Side-chain substitutions in a nanobody directed against a bacterial DUF86 domain-containing protein

The target was a bacterial DUF86 domain-containing protein, with the sequence: MVPLGIDREKIALQLERLEEYLKELEDIKERFKKGEEDKALLPAVERLLQITTEECLNIGSHLIAGLGLKRADTYKEVFVRLKDAGIISGKLGTVMEEFASFRNRLVHLYYEVSRKEIISKLEETGFLREFAQQILAYLEKNQT

The starting binder was a nanobody, numbered here sequentially along its chain: EVQLVESGGGLVQAGGSLRLSCVASGITSGLLLLAWYRQPPGNERDWVATIVRGLTTYADSVKGRFTVSRDNAKNTLYLQMNSLEPEDTATYYCWDFVRDIWGQGTLVTVSS

Predicted starting complex, target first:
């Protein structure tokens, strides 16, 4: 049974939105692999990395509040709480903490984030899809 | 307000394939997260697979053998089952996560 503190419609909408962003990220990643790198694409990559990570944070915060887990005071702590509760694996939790840190740099220290760092992070976005998959698996396991 | 009806179950020999369908009728807007479960004879209902748009996840016991998909134009959820084994014998149910609504089920029997 899904815990009563989790809004079923809201979490389903959050997961649908995350999938939309993941598809956009995967499409743009394929363009980079084909050598279609273009300076006009980098702002789109930056934005997609930011909003996709933020949606993962929104899902994580929703679960923390709905399950009554210990409050997260930072974005990295959102994923620490999920990892400690067994909602996501330890390895994935560590990678997601790095995405949270990267997102903070994009928002607060934008001019210090190099083009090379952005492209490197784009190569790691498969872990964002794994996050979505582990969240779905958690919701299903706690239904039966 | 939404009704789910499974079909496509039947008797199949081990190693065979079967495709299940789940048709949603009524007010079908908001079918965001759909899943397949199965209940083996005398056992509890077990999760099989889930789909949200193109995002799919599977129970370990069916990975690589089962594929979940959906056709939004037909309001239909599918489960393609390949390399069937006797332990796949169960009543298969589709489920709407948002409304917490189950279908009536369709029986799959896999003989050795």

All structures and outcomes below were computed by structure prediction, and none was measured in an experiment.

The first mutant, Leu33Ala in the binder's CDR1, was predicted to bind more weakly than the starting design. Leu33 had rested against target Leu136, and with alanine the complex could not be modelled with confidence. The shorter side chain probably gave up a hydrophobic contact that mattered in this setting.

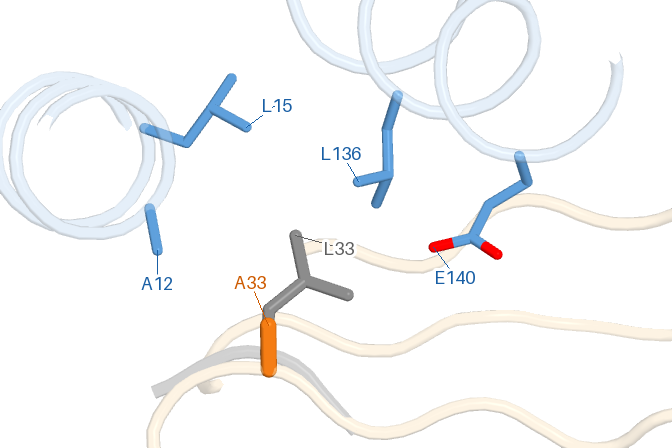
Leu33Ala is shown with the old side chain in gray, the new one in orange, and target Ala12, Leu15, Leu136 and Glu140 in blue. The close-ups each come from a single predicted structure, whose polar contacts are dashed; some don't hold up in repeat predictions, and the text doesn't count them.

The double mutant Val52Phe/Phe97Val was also predicted to bind more weakly. In CDR2, Val52 had touched target Leu15, Glu16 and Leu136, while Phe97 in CDR3 had lain against target Val2, Arg8 and Ile11. No reliable placement emerged, so crowding at position 52 could not be distinguished from lost packing at position 97.

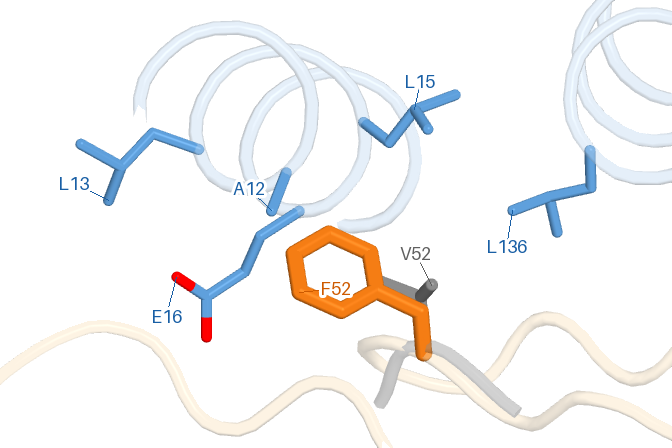
Val52Phe is laid onto the earlier design's pose, beside target Ala12, Leu13, Leu15, Glu16 and Leu136.

With Thr57Ser in CDR2, the nanobody was predicted to bind much more tightly, and this mutant became the running best. Serine kept threonine's contact with target Leu136 and added a hydrogen bond to the backbone of target Gln133. Both side chains carry a hydroxyl, so removing the methyl group may have allowed a closer approach to the helix.

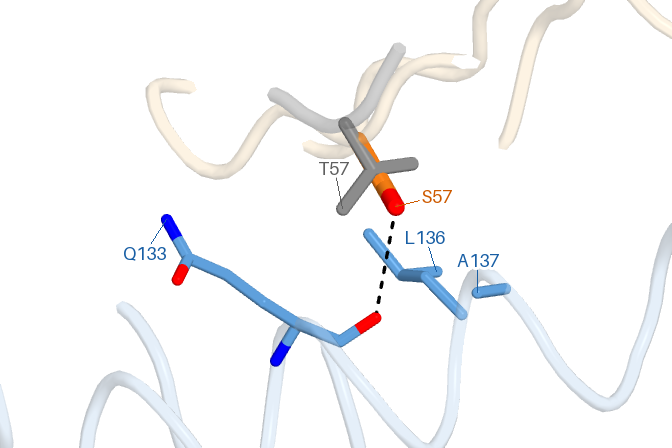
Thr57Ser is shown with target Gln133, Leu136 and Ala137.

Leu33Ala, repeated on the Ser57 background, was predicted to bind far more weakly than the running best. Leucine had again been in contact with target Leu136, and shortening it again left the binder's position uncertain. The gain at position 57 evidently did not make this leucine dispensable.

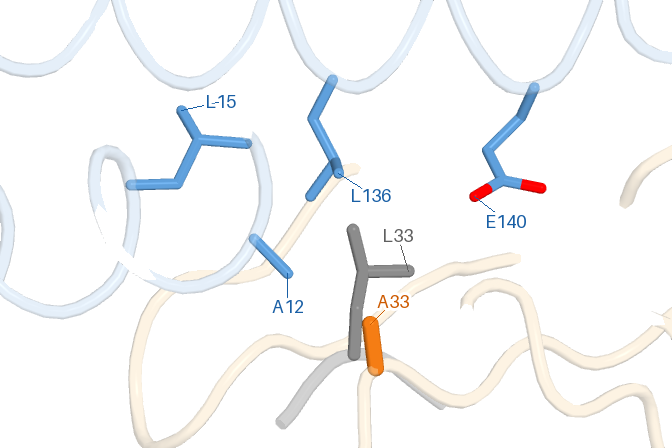
Leu33Ala is shown among target Ala12, Leu15, Leu136 and Glu140.

The mutant Gly30Arg/Asp100Asn was predicted to bind more tightly, and both substitutions were carried forward. Gly30 in CDR1 had made no stable contact, whereas arginine formed a salt bridge with target Glu16, which lost its bridge to binder Arg53. In CDR3, Asp100 had touched target Arg8, but asparagine had no steady partner. A long cationic side chain suits this acidic stretch of helix, although the pair alone could not show which substitution was responsible.

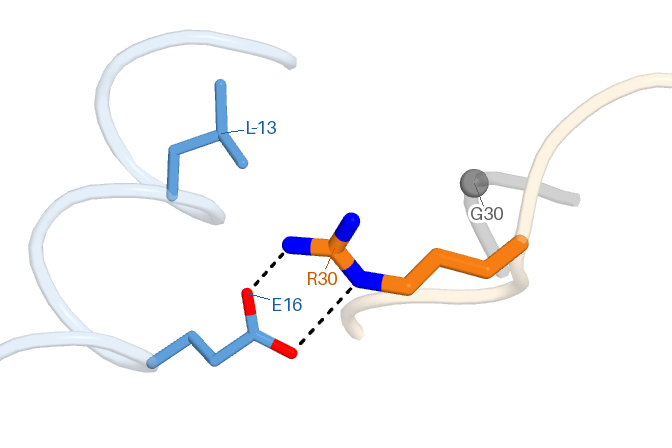
Gly30Arg is shown with target Leu13 and Glu16.

Phe97Met gave a nanobody predicted to bind much more weakly. The backbone hydrogen bond to target Arg8 survived, but the ring's packing against target Arg8, Ile11 and Leu139 disappeared. Flexible methionine apparently surrendered these contacts without supplying anything in return.

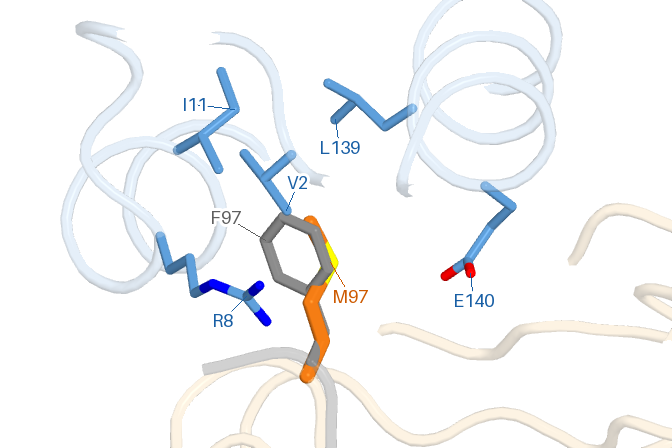
Phe97Met is shown with target Val2, Arg8, Ile11, Leu139 and Glu140.

The reversion Arg30Gly was predicted to bind far more weakly. The salt bridge to target Glu16 was lost and the binder shifted. Its Leu33 moved from target Leu136 to Leu15, and its framework residue Tyr37 exchanged hydrogen bonds with target Glu140 and Gln143 for simple contact with Glu140. Because Asn100 remained, this mutant isolated the contribution of Arg30, which seemed to help hold the whole nanobody in register.

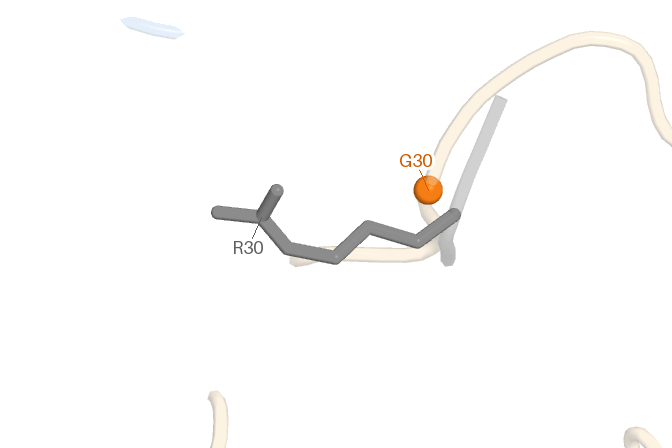
Arg30Gly is shown with the old binder laid onto the new pose and no target residue near enough to be drawn.

With Leu55Tyr in CDR2, the binder was predicted to bind more weakly. Leucine had made a backbone hydrogen bond to target Glu19 and nestled among Glu19, Ala132 and Leu136, whereas tyrosine lay against target Glu19, Glu20 and Lys23. In the shifted complex, binder Arg53 replaced Arg30 as the partner of target Glu16, and binder Tyr37 lost its hydrogen bonds to target Glu140 and Gln143. The ring was probably too large for the space leucine had occupied between the helices.

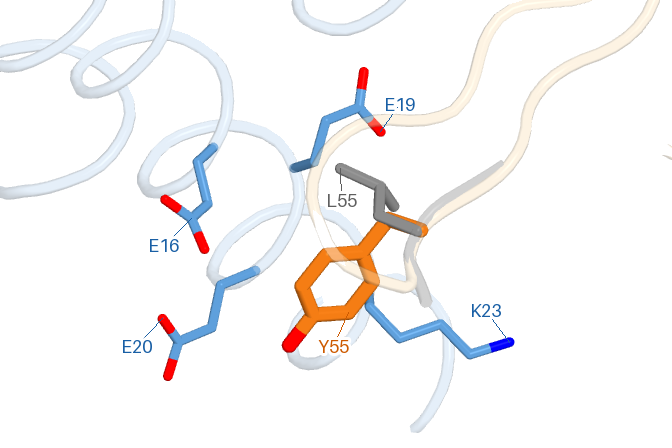
Leu55Tyr is shown with the old binder laid onto the new pose, beside target Glu16, Glu19, Glu20 and Lys23.

The neighbouring substitution Thr56His produced a mutant predicted to bind much more weakly. Threonine had only grazed target Gln133 and Leu136, and the mutant yielded no trustworthy model of the complex. Such marginal contacts did not explain so large a loss.

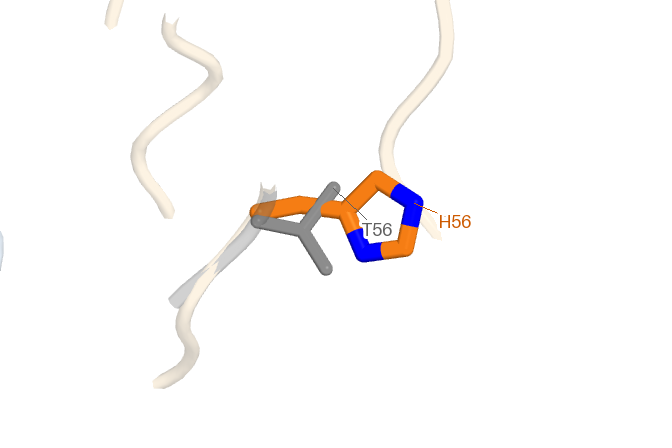
Thr56His is laid onto the earlier design's pose, with no target residue close enough to be drawn.

Val52Lys/Phe97Tyr was likewise predicted to bind far more weakly, and its position on the target was unresolved. Binder Val52 had sat against target Leu15 and Glu16, where lysine may have been too long despite the nearby acid. Tyrosine added a hydroxyl to a ring that had touched target Arg8 and the nonpolar Ile11 and Leu139. Either substitution could have caused the loss.

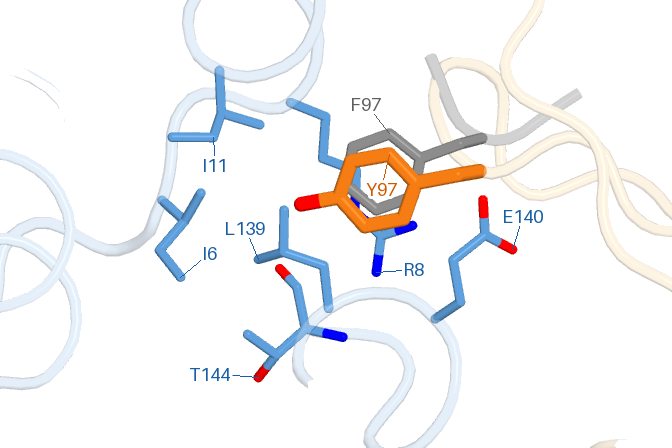
Phe97Tyr is shown with target Ile6, Arg8, Ile11, Leu139, Glu140 and Thr144.

The CDR2 mutant Arg53Gly/Gly54Glu was predicted to bind much more weakly. Arg53 had stretched along target Glu16, Glu19 and Glu20, forming a salt bridge with Glu20, and glycine retained none of this. The new Glu54 paired with target Lys23 but came close to the like-charged target Glu19. Binder Ser57 also lost its hold on target Gln133 and Leu136. Making the loop more negative beside an acidic patch was probably unfavorable, though the two effects were not separated.

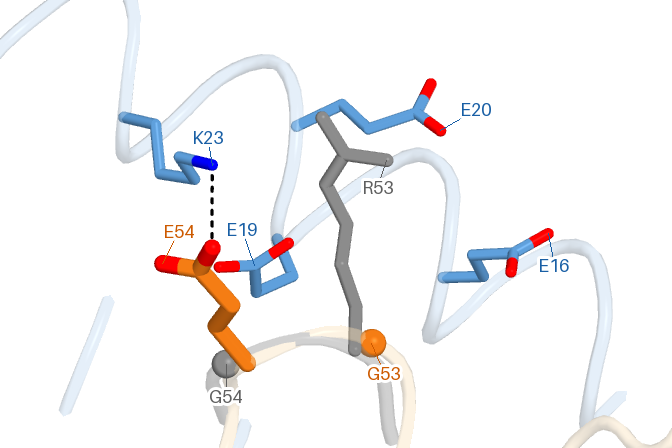
Arg53Gly/Gly54Glu is shown with target Glu16, Glu19, Glu20 and Lys23.

Leu33Ile gave a mutant predicted to bind far more weakly. Isoleucine preserved the contact with target Leu136 and added one with target Ala12, so the contacts did not account for the result. Branching next to the backbone may have fitted poorly at this point in CDR1.

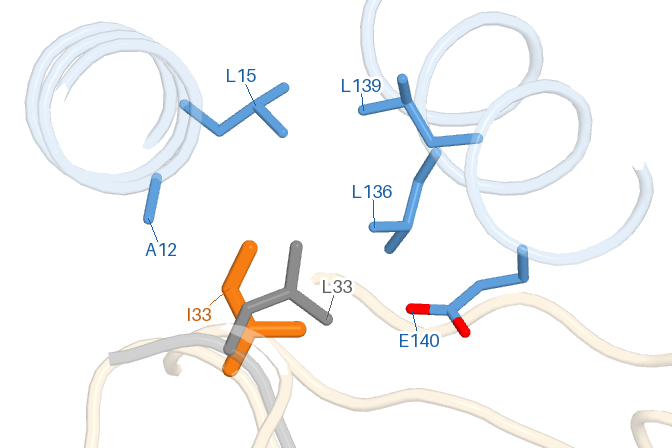
Leu33Ile is shown with target Ala12, Leu15, Leu136, Leu139 and Glu140.

Leu32Ile/Phe97Arg was predicted to bind more tightly and became the running best. In CDR1, Ile32 kept leucine's contacts with target Ala12 and Leu13 and also reached Glu16. Arg97 retained the backbone hydrogen bond to target Arg8 and, like methionine, lost the aromatic packing, but it gained a salt bridge with target Glu140. Binder Arg53 meanwhile moved its bridge from target Glu20 to Glu19. The new charge pair plausibly compensated for the missing ring, but neither substitution was tested alone.

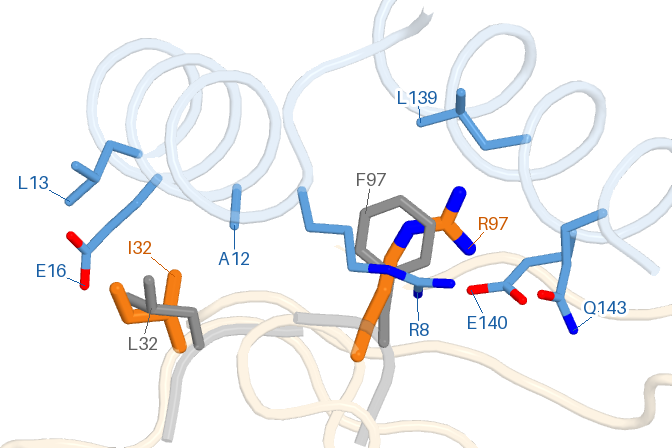
Leu32Ile/Phe97Arg is shown with target Arg8, Ala12, Leu13, Glu16, Leu139, Glu140 and Gln143.

On this background, Leu33Val/Gly54Val was predicted to bind more weakly. Binder Leu33 now rested on target Ala12 rather than Leu136, and valine did the same. Gly54 had brushed target Glu19 and Arg129, while Val54 brushed only Glu19. These small differences explained little, and a β-branched residue may have strained either loop.

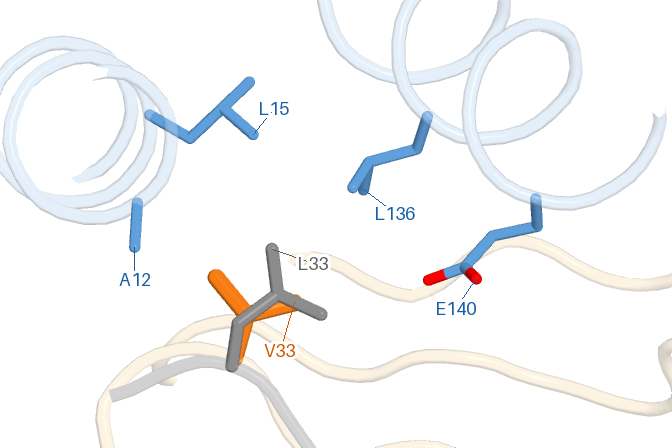
Leu33Val is shown with target Ala12, Leu15, Leu136 and Glu140.

Leu33Ala, now made alongside Ile32 and Arg97, was predicted to bind more tightly and was retained. Leucine's packing against target Ala12 dwindled to a light touch, which did not itself explain a gain. In the earlier backgrounds, where alanine had been unfavorable, leucine had been in contact with target Leu136. Once that contact had gone, a smaller residue may have left its neighbours more room to settle.

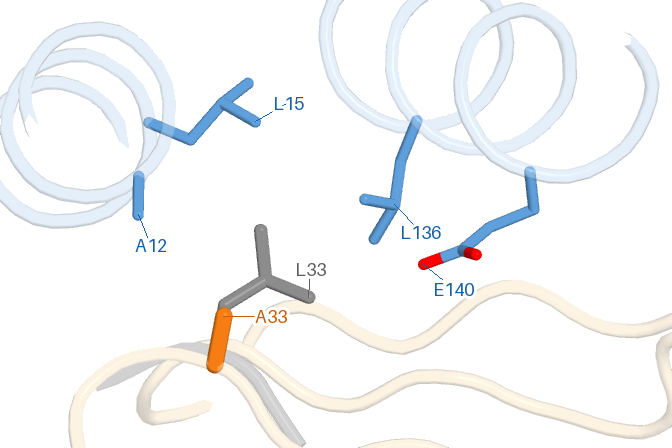
Leu33Ala is shown beside target Ala12, Leu15, Leu136 and Glu140.

The best design overall, Gly30Arg/Leu32Ile/Leu33Ala/Thr57Ser/Phe97Arg/Asp100Asn, had a confidently modelled interface and was predicted to bind much more tightly than the starting nanobody. Its sequence was: EVQLVESGGGLVQAGGSLRLSCVASGITSRLIALAWYRQPPGNERDWVATIVRGLTSYADSVKGRFTVSRDNAKNTLYLQMNSLEPEDTATYYCWDRVRNIWGQGTLVTVSS

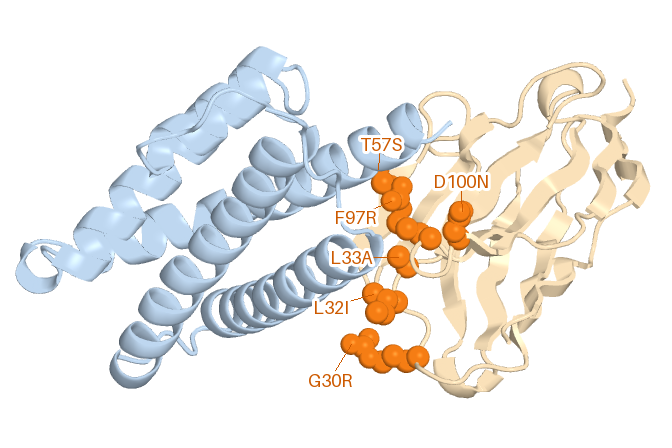
The whole final complex is shown with the target in pale blue, the binder in pale orange and the side chains that differ from the start as orange spheres.

Taken together, the predictions favored a binder that met the target's acidic residues with arginines and covered the neighbouring helical surface with compact aliphatic side chains. Binder Arg30, Arg53 and Arg97 paired with target Glu16, Glu19 and Glu140, respectively, although only Arg30 was tested in isolation and Arg97 also lay near the like-charged target Arg8. Binder Ile32, Val52 and Leu55 covered target Ala12, Leu13, Leu15 and Leu136, while the small, polar Ser57 reached the backbone of target Gln133. Binder Tyr37 and Thr50 hydrogen-bonded to target Glu140, with binder Trp47 packed alongside, though these three were never varied.

The predictions disfavored aromatic residues at binder positions 55 and 56, methionine at 97 and isoleucine at 33. On the less certain evidence of double mutants, they also argued against enlarging position 52 or making positions 53 and 54 more negative. The side chain preferred at position 33 depended on its surroundings: leucine while it reached target Leu136, and alanine only once Ile32 and Arg97 were in place.